The target is a restriction endonuclease from Gammaproteobacteria, possibly just one domain of the enzyme. The site is a helical face with a neighbouring strand, and the binder is a nanobody, numbered sequentially along its chain. All structures and outcomes here are computed predictions, with no experimental check behind them.

Target sequence: MSTNKGKDGEMRVLRLLSHIVEAEENCDVTRHTNTNTADGGADLILEHPQGLLPHLGAVASGEDNIQLPDLSDAQKVKTRIDVKTTENKLGPDVVKKFAGDIRRNPDCDGHVLMGGSDLSNQAKSDFKEIQDAQAEVGKTVVYIPNSGVENLERHYTALPKSSSGDEDLT

Starting nanobody: QVQLVESGGGLVQVGGSLRLSCVVSGSDFSKNLVGWYRQAPGKRREMVADIDPFGDAAYAGSVKGRFTISRDNAKKTSYLQMNNVKPEDTGVYYCRLLEDRLYWGQGTQVTVSS

A model of the two together, with the target as the first chain:
């Protein structure tokens, strides 16, 4: 087994998304293959029922025994996922670029910044402003740190664990 | 375009072994997540195993220790070695590739006889 820095982080998220789309109904994942960023920034699109993204956010924050609402009649929407493959805090420059990417992707109803250990204090303030502004137009913006990715993996990967009352996803 | 062809399915006795193959065309393969999923009658399709481009494999708890996923990038092929099979392993086994989107094979039937 070998590792490839940067690409390991993107592949980790791709694997997670592929597990999510199999566990949840009416989901699909696509990958834009023309990204050229050195840090592994990927244009990943999750198609999913409206309402799924807050559930993923709750799982990512470590909440146990979460029940997904019935989304069988929900409108299908798109969420763009921006992956950062660092163990460090994400600073204001990252959040500023993320805000620009939101503007460049008006067909997405959700946007996720994923990665890093946390947001820096200024980045948290900037992110909340973006979150609030997007909420005013009916769009959802979420930050998921590396620990949140681990929580999602625990919930959606078929490892032996107690998650949401299930013993095993098989 | 991307195509996946599974083979190696069939009848196998409880406790026996079977090796499935998935040949991929229309993709570089070496940069893709590839996996095996299965569906028993009346049940949802479920993950069995997947393996990333770096050889990092993940398994469903029900098959861990009994099944091994591998890949041969030169042949654009993924293998699923199924050992010590159980009746619960009966189902259609699908290969899946994550490229620009998810691609599925047509499946190969595995039947474990008691």
């Amino acid at each position: 087994m070998s590792t490839n820095k940067g690409k390991d982080g993107e592949m980790r998220v791709l694997r997670l998304l592929s597990h999510i789309v199999e566990a949840e109904e009416n989901c699909d994942v696509t990958r834009h293959t023309n990204t050229n960023t050195a840090d592994g920034g990927a244009d990943l699109i999750l198609e999913h029922p409206q309402g799924l993204l807050p559930h993923l956010g709750a799982v990512a924050s470590g909440e146990d025994n979460i029940q997904l609402p019935d989304l069988s009649d929900a409108q299908k929407v798109k969420t763009r996922i921006d992956v950062k493959t660092t163990e460090n805090k994400l600073g204001p420059d990252v959040v500023k670029k993320f805000a620009g990417d939101i503007r460049r992707n008006p067909d997405c109803d959700g946007h996720v910044l994923m990665g890093g250990s946390d947001l820096s204090n200024q980045a948290k303030s900037d992110f909340k402003e973006i979150q609030d502004a997007q909420a005013e137009v009916g769009k959802t913006v979420v930050y998921i740190p590396n620990s949140g990715v681990e929580n999602l993996e625990r919930h959606y990967t078929a490892l032996p664990k107690s998650s949401s009352g299930d013993e095993d996803l098989t | 375009q991307v195509q996946l062809v599974e083979s190696g399915g069939g009848l196998v006795q409880v406790g026996g072994s079977l090796r499935l193959s998935c040949v991929v065309s229309g993709s570089d393969f070496s940069k893709n997540l590839v996996g095996w999923y299965r569906q028993a009658p009346g049940k949802r399709r479920e993950m069995v195993a997947d393996i990333d481009p770096f050889g990092d494999a993940a398994y469903a708890g029900s098959v861990k220790g009994r099944f091994t996923i591998s890949r041969d990038n030169a042949k654009k092929t993924s293998y699923l070695q199924m050992n010590n099979v159980k009746p619960e392993d009966t189902g259609v086994y699908y290969c899946r590739l994550l490229e620009d989107r998810l691609y599925w094979g047509q499946g190969t039937q595995v039947t474990v006889s008691s």

In the starting model, CDR1 and CDR2 cover target M11 and R15, with binder D50 and D56 forming salt bridges to the arginine. CDR3 reaches target L14 and S18 on the helix and V29 and R31 on the strand, while framework residues surround target E22. Each mutant is compared with the parent, meaning the best design up to that point.

## Mutant 1: L33→F

Binder L33, in CDR1, packs against target M11 and R15, and here it becomes phenylalanine. The modelled interaction gets much weaker. No reliable pose emerges, so there are no new contacts to read, but a rigid ring may fit poorly where leucine nestles against two long side chains.

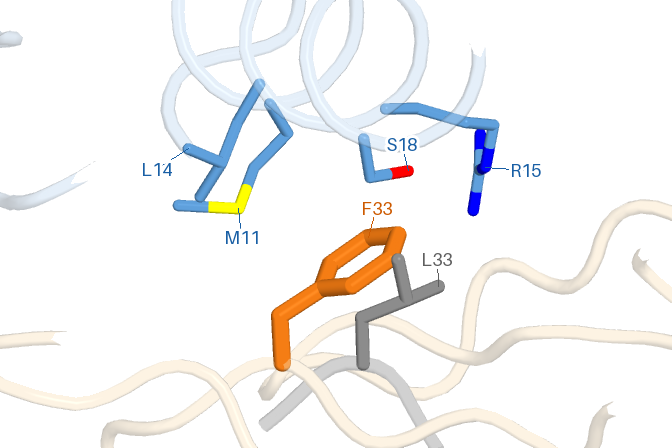
L33→F beside target M11, L14, R15 and S18, with the old side chain in gray, the new one in orange and target residues in blue. These views use one predicted model apiece and draw its polar contacts as dashes; the text counts only contacts that most of the models share.

## Mutant 2: L33→A and F54→L

Two hydrophobic side chains shrink: L33, which lies on target M11 and R15, and F54 in CDR2, which lies on target K7 and D8. The predicted effect is strongly negative, and the model cannot place the binder with confidence. Lost packing is a plausible cause, though either replacement could be responsible.

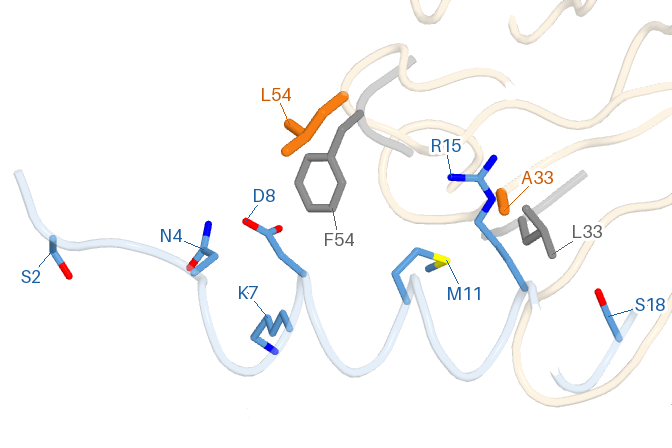
L33→A and F54→L, with target residues including K7, D8, M11 and R15.

## Mutant 3: R96→H

R96 in CDR3 hydrogen-bonds to target S18, including its backbone. With histidine there, the mutant is far inferior by the score and has no dependable pose. Histidine is shorter and mostly neutral, so it probably cannot reproduce arginine's reach and hydrogen bonding.

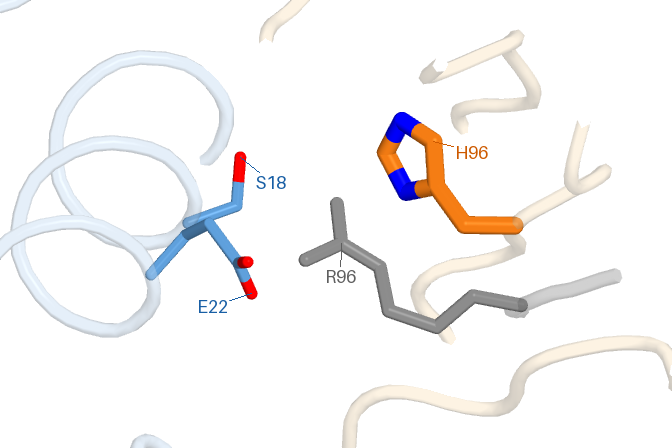
R96→H near target S18 and E22.

## Mutant 4: D52→K and R101→P

D52 in CDR2 rests against target M11, while R101 in CDR3 only grazes target D28, V29 and T30. Replacing both makes the modelled interaction much weaker and leaves the binding mode uncertain. Lysine might be repelled by target R15, or proline might distort CDR3; this mutant cannot distinguish the two.

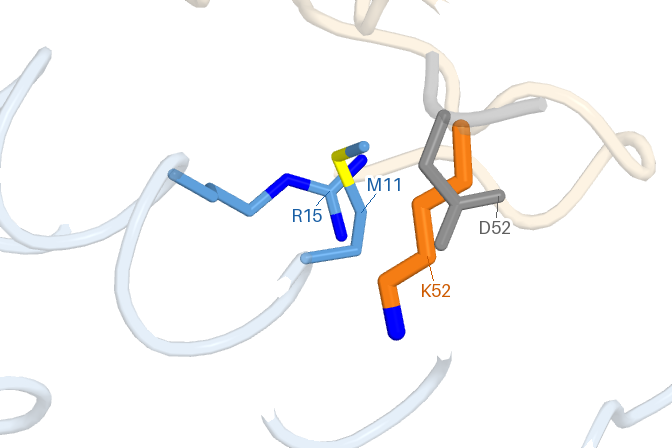
D52→K laid onto the parent's pose, with target M11 and R15.

## Mutant 5: N32→Q and E99→D

N32 in CDR1 has no consistent contact with the target, and E99 in CDR3 just brushes target R31. The first gains a methylene and the second loses one. The predicted effect is positive, and this mutant becomes the parent.

Q32 now hydrogen-bonds to target R31, while D99 remains at the edge of that residue. Elsewhere, binder R44 packs against target E25, and binder D50 adds a backbone hydrogen bond with target R15. Glutamine's extra reach may help, but the gain belongs to the pair of replacements.

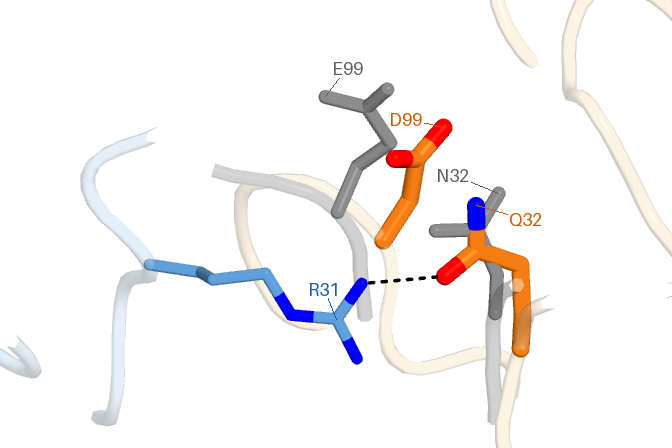
N32→Q and E99→D next to target R31.

## Mutant 6: L33→F

In the new parent, L33 packs against target R15, and phenylalanine is tried in this setting. By the score it is far inferior, with no trustworthy pose. The replacements at 32 and 99 apparently do nothing to accommodate the ring.

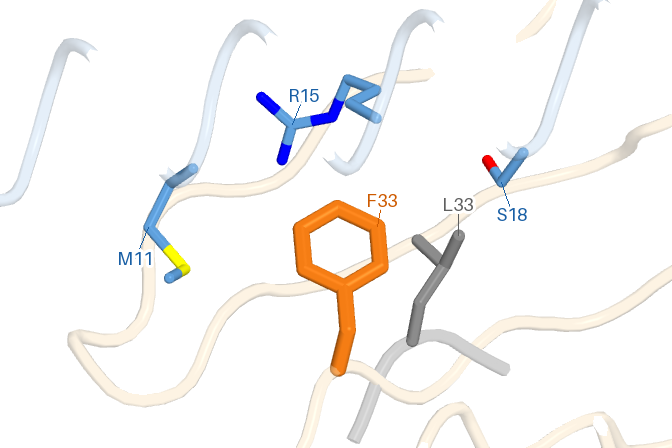
L33→F with target M11, R15 and S18.

## Mutant 7: Q32→Y

Tyrosine replaces the glutamine that hydrogen-bonds to target R31. The modelled interaction weakens sharply, and no convincing complex forms. Tyrosine can also hydrogen-bond, so its bulk and rigidity are the likelier problem.

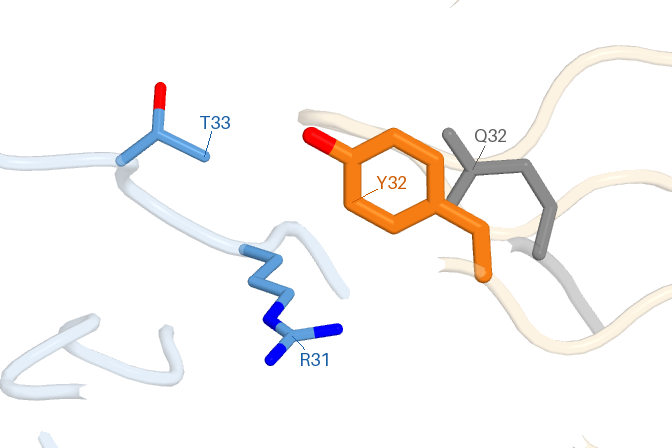
Q32→Y near target R31 and T33.

## Mutant 8: A58→I

A58 in CDR2 makes only glancing contact with target R15. Changing it to isoleucine strengthens the modelled interaction, and the replacement is carried forward.

I58 packs against target R15, H19 and T157. The branched side chain probably fills space that alanine left open. Even a charged residue like arginine has a hydrocarbon stretch that makes a useful packing surface.

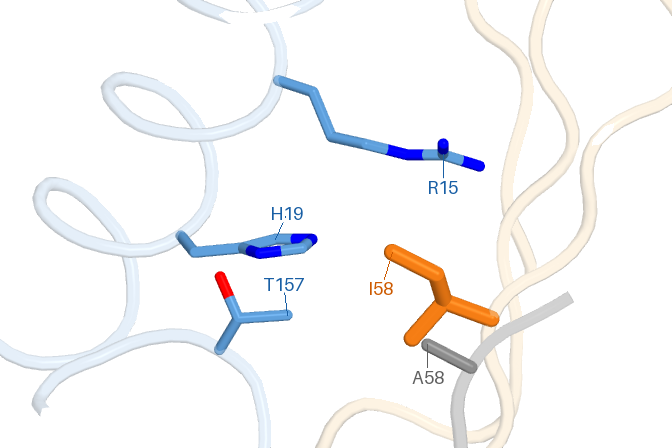
A58→I with target R15, H19 and T157.

## Mutant 9: I51→L and R96→E

I51 in CDR2, which scarcely contacts target R15, becomes leucine, and R96, the hydrogen-bond partner of target S18, becomes glutamate. The predicted effect is large and negative.

L51 stays marginal, and E96 loses the hydrogen bonds to S18. Binder R44 also loses a salt bridge with target E25, and D50 its backbone bond with target R15; extra packing by binder L33 and D50 does not compensate. I suspect the charge reversal, which puts an acid near target E22, although it is not tested alone.

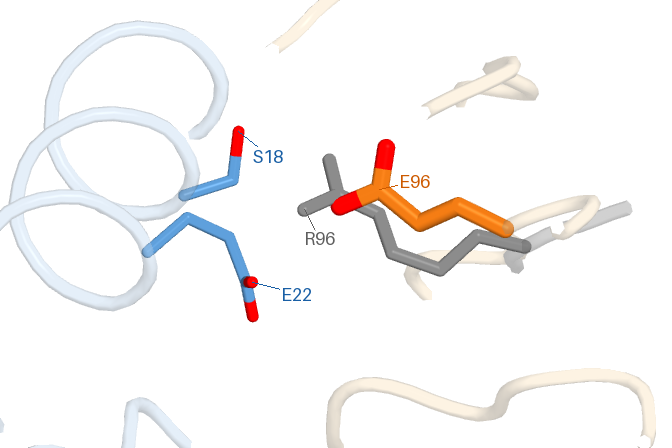
R96→E near target S18 and E22.

## Mutant 10: R96→H and D100→K

Both replacements fall in CDR3, where R96 bonds to target S18 and D100 makes a backbone-to-backbone hydrogen bond with target R31. This mutant is far inferior by the score, and its placement is unreliable. R96→H was damaging by itself earlier, so we learn little about the lysine, even if a positive charge beside R31 looks unfavorable.

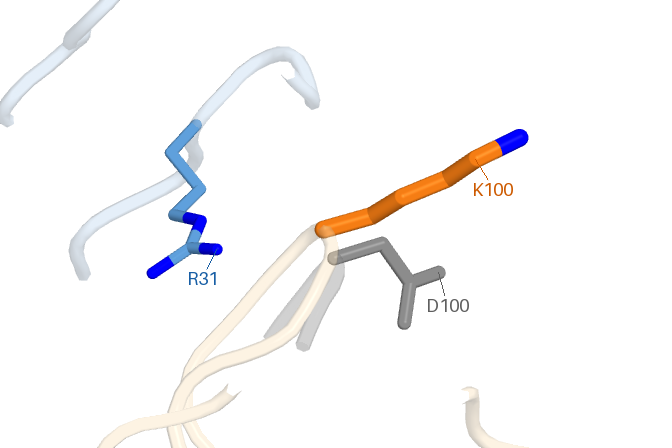
D100→K beside target R31.

## Mutant 11: L33→Y and A57→V

L33, packed against target R15, becomes tyrosine, and A57 in CDR2, barely in reach of the same arginine, becomes valine. Together they leave the modelled interaction much weaker, without a credible pose. Trouble with a ring at 33 would match the phenylalanine results, but valine may contribute too.

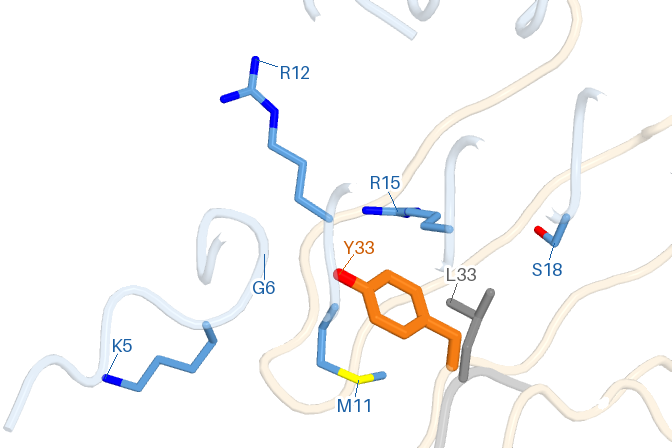
L33→Y among target residues including M11, R12, R15 and S18.

## Mutant 12: Q32→P

Here Q32, with its hydrogen bond to target R31, gives way to proline. The predicted effect is negative.

P32 makes no lasting contact with the target. Binder L33 gains packing on target M11, but backbone hydrogen bonds vanish between binder D50 and target R15 and between binder D99 and target R31. These wider changes suggest that proline's constrained backbone shifts how the loops sit.

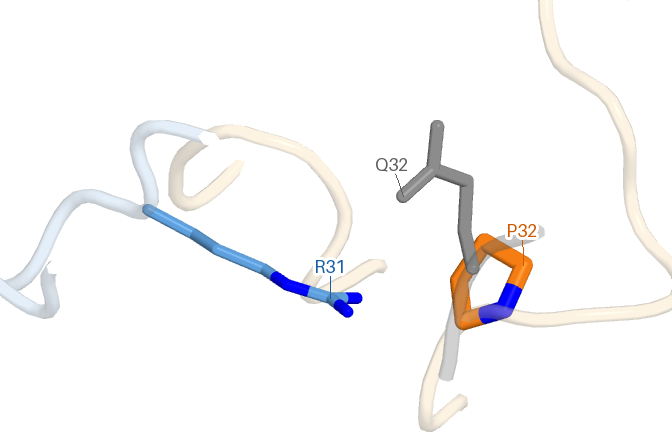
Q32→P near target R31.

## Mutant 13: L33→F

Phenylalanine again replaces L33 against target R15, now in the parent carrying I58. The modelled interaction becomes far weaker.

This time there is a pose to inspect. F33 packs against target M11 and R15, and binder D50 gains packing on R15. However, binder D52 loses a salt bridge to R15, and D99 loses its backbone bond with target R31. The ring seems to make its own contacts at the expense of polar ones elsewhere.

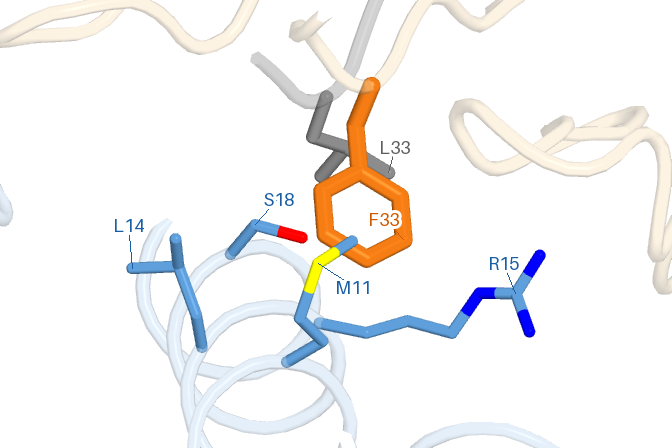
L33→F with target M11, L14, R15 and S18.

## Mutant 14: L98→F

L98 in CDR3 packs against target L14. With phenylalanine in its place, the mutant is superior by the score and takes over as parent.

F98 keeps the L14 contact, extends to target S18 and V29, and makes a backbone hydrogen bond with target R31. There appears to be room between helix and strand for a flat ring that touches both. The same replacement has opposite results at 33 and 98, so the local shape seems to matter more than hydrophobicity alone.

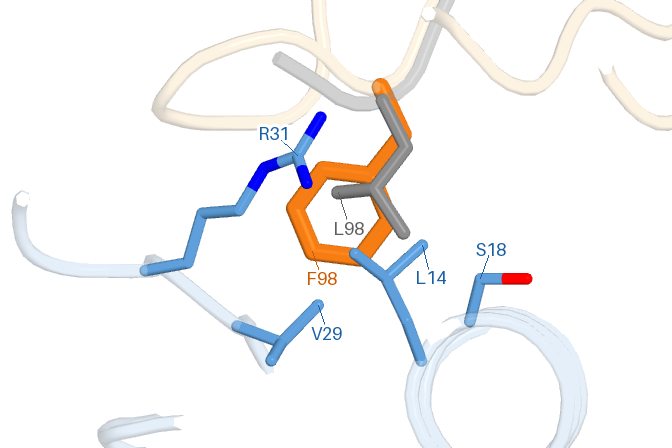
L98→F with target L14, S18, V29 and R31.

## Mutant 15: Q32→L

Leucine, similar in size but nonpolar, replaces the glutamine bonded to target R31. The modelled interaction is essentially unchanged, and the parent keeps Q32.

L32 only skims R31, so the hydrogen bond looks dispensable in this parent. Taken with tyrosine and proline, this suggests that moderate size and an unconstrained backbone count for more than polarity here.

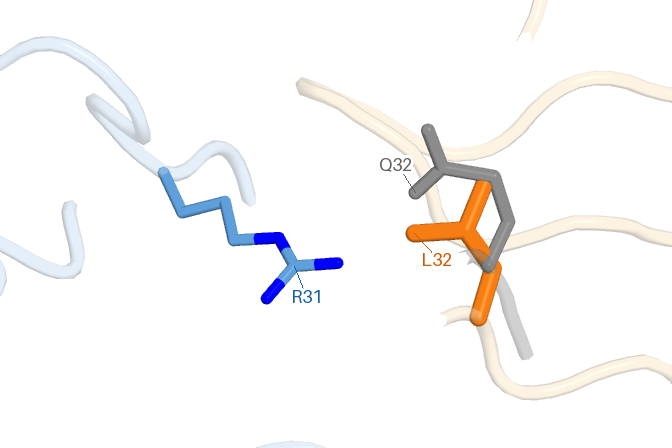
Q32→L beside target R31.

## What this target wants

The best design is mutant 14, which carries N32→Q, A58→I, L98→F and E99→D. It is far superior to the start by the score, and its interface is predicted with confidence.

Final nanobody: QVQLVESGGGLVQVGGSLRLSCVVSGSDFSKQLVGWYRQAPGKRREMVADIDPFGDAIYAGSVKGRFTISRDNAKKTSYLQMNNVKPEDTGVYYCRLFDDRLYWGQGTQVTVSS

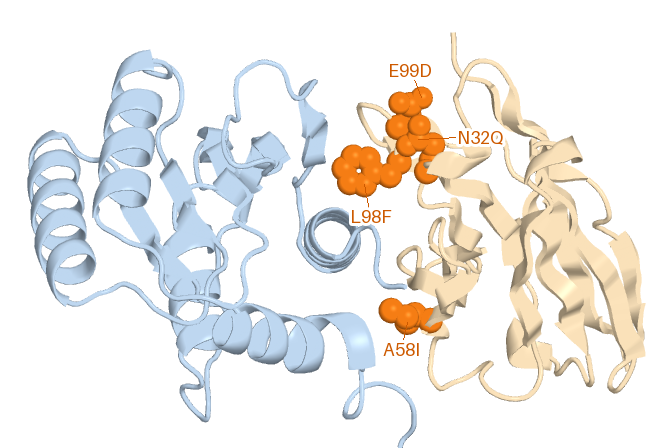
The final complex, with the target in pale blue, the binder in pale orange and the side chains that differ from the start as orange spheres.

The predictions favor a mix of charge pairing and fitted packing around target R15, with acidic binder residues at 50 and 52, leucine at 33 and isoleucine at 58. In CDR3, they favor arginine at 96 for target S18 and phenylalanine at 98 to span target L14 and V29. Binder positions 98 to 100 hold target R31 through backbone hydrogen bonds, and position 32 accepts glutamine or leucine. Framework Y37, R44, R45 and W104 enclose the acidic patch at target E22 and E25 in the model, although none was varied.

The predictions argue against aromatic rings at binder 32 or 33, proline at 32 and histidine at 96. Shrinking 33 or 54, and reversing the charge at 52, 96 or 100, also look risky, but those replacements were only tried in pairs.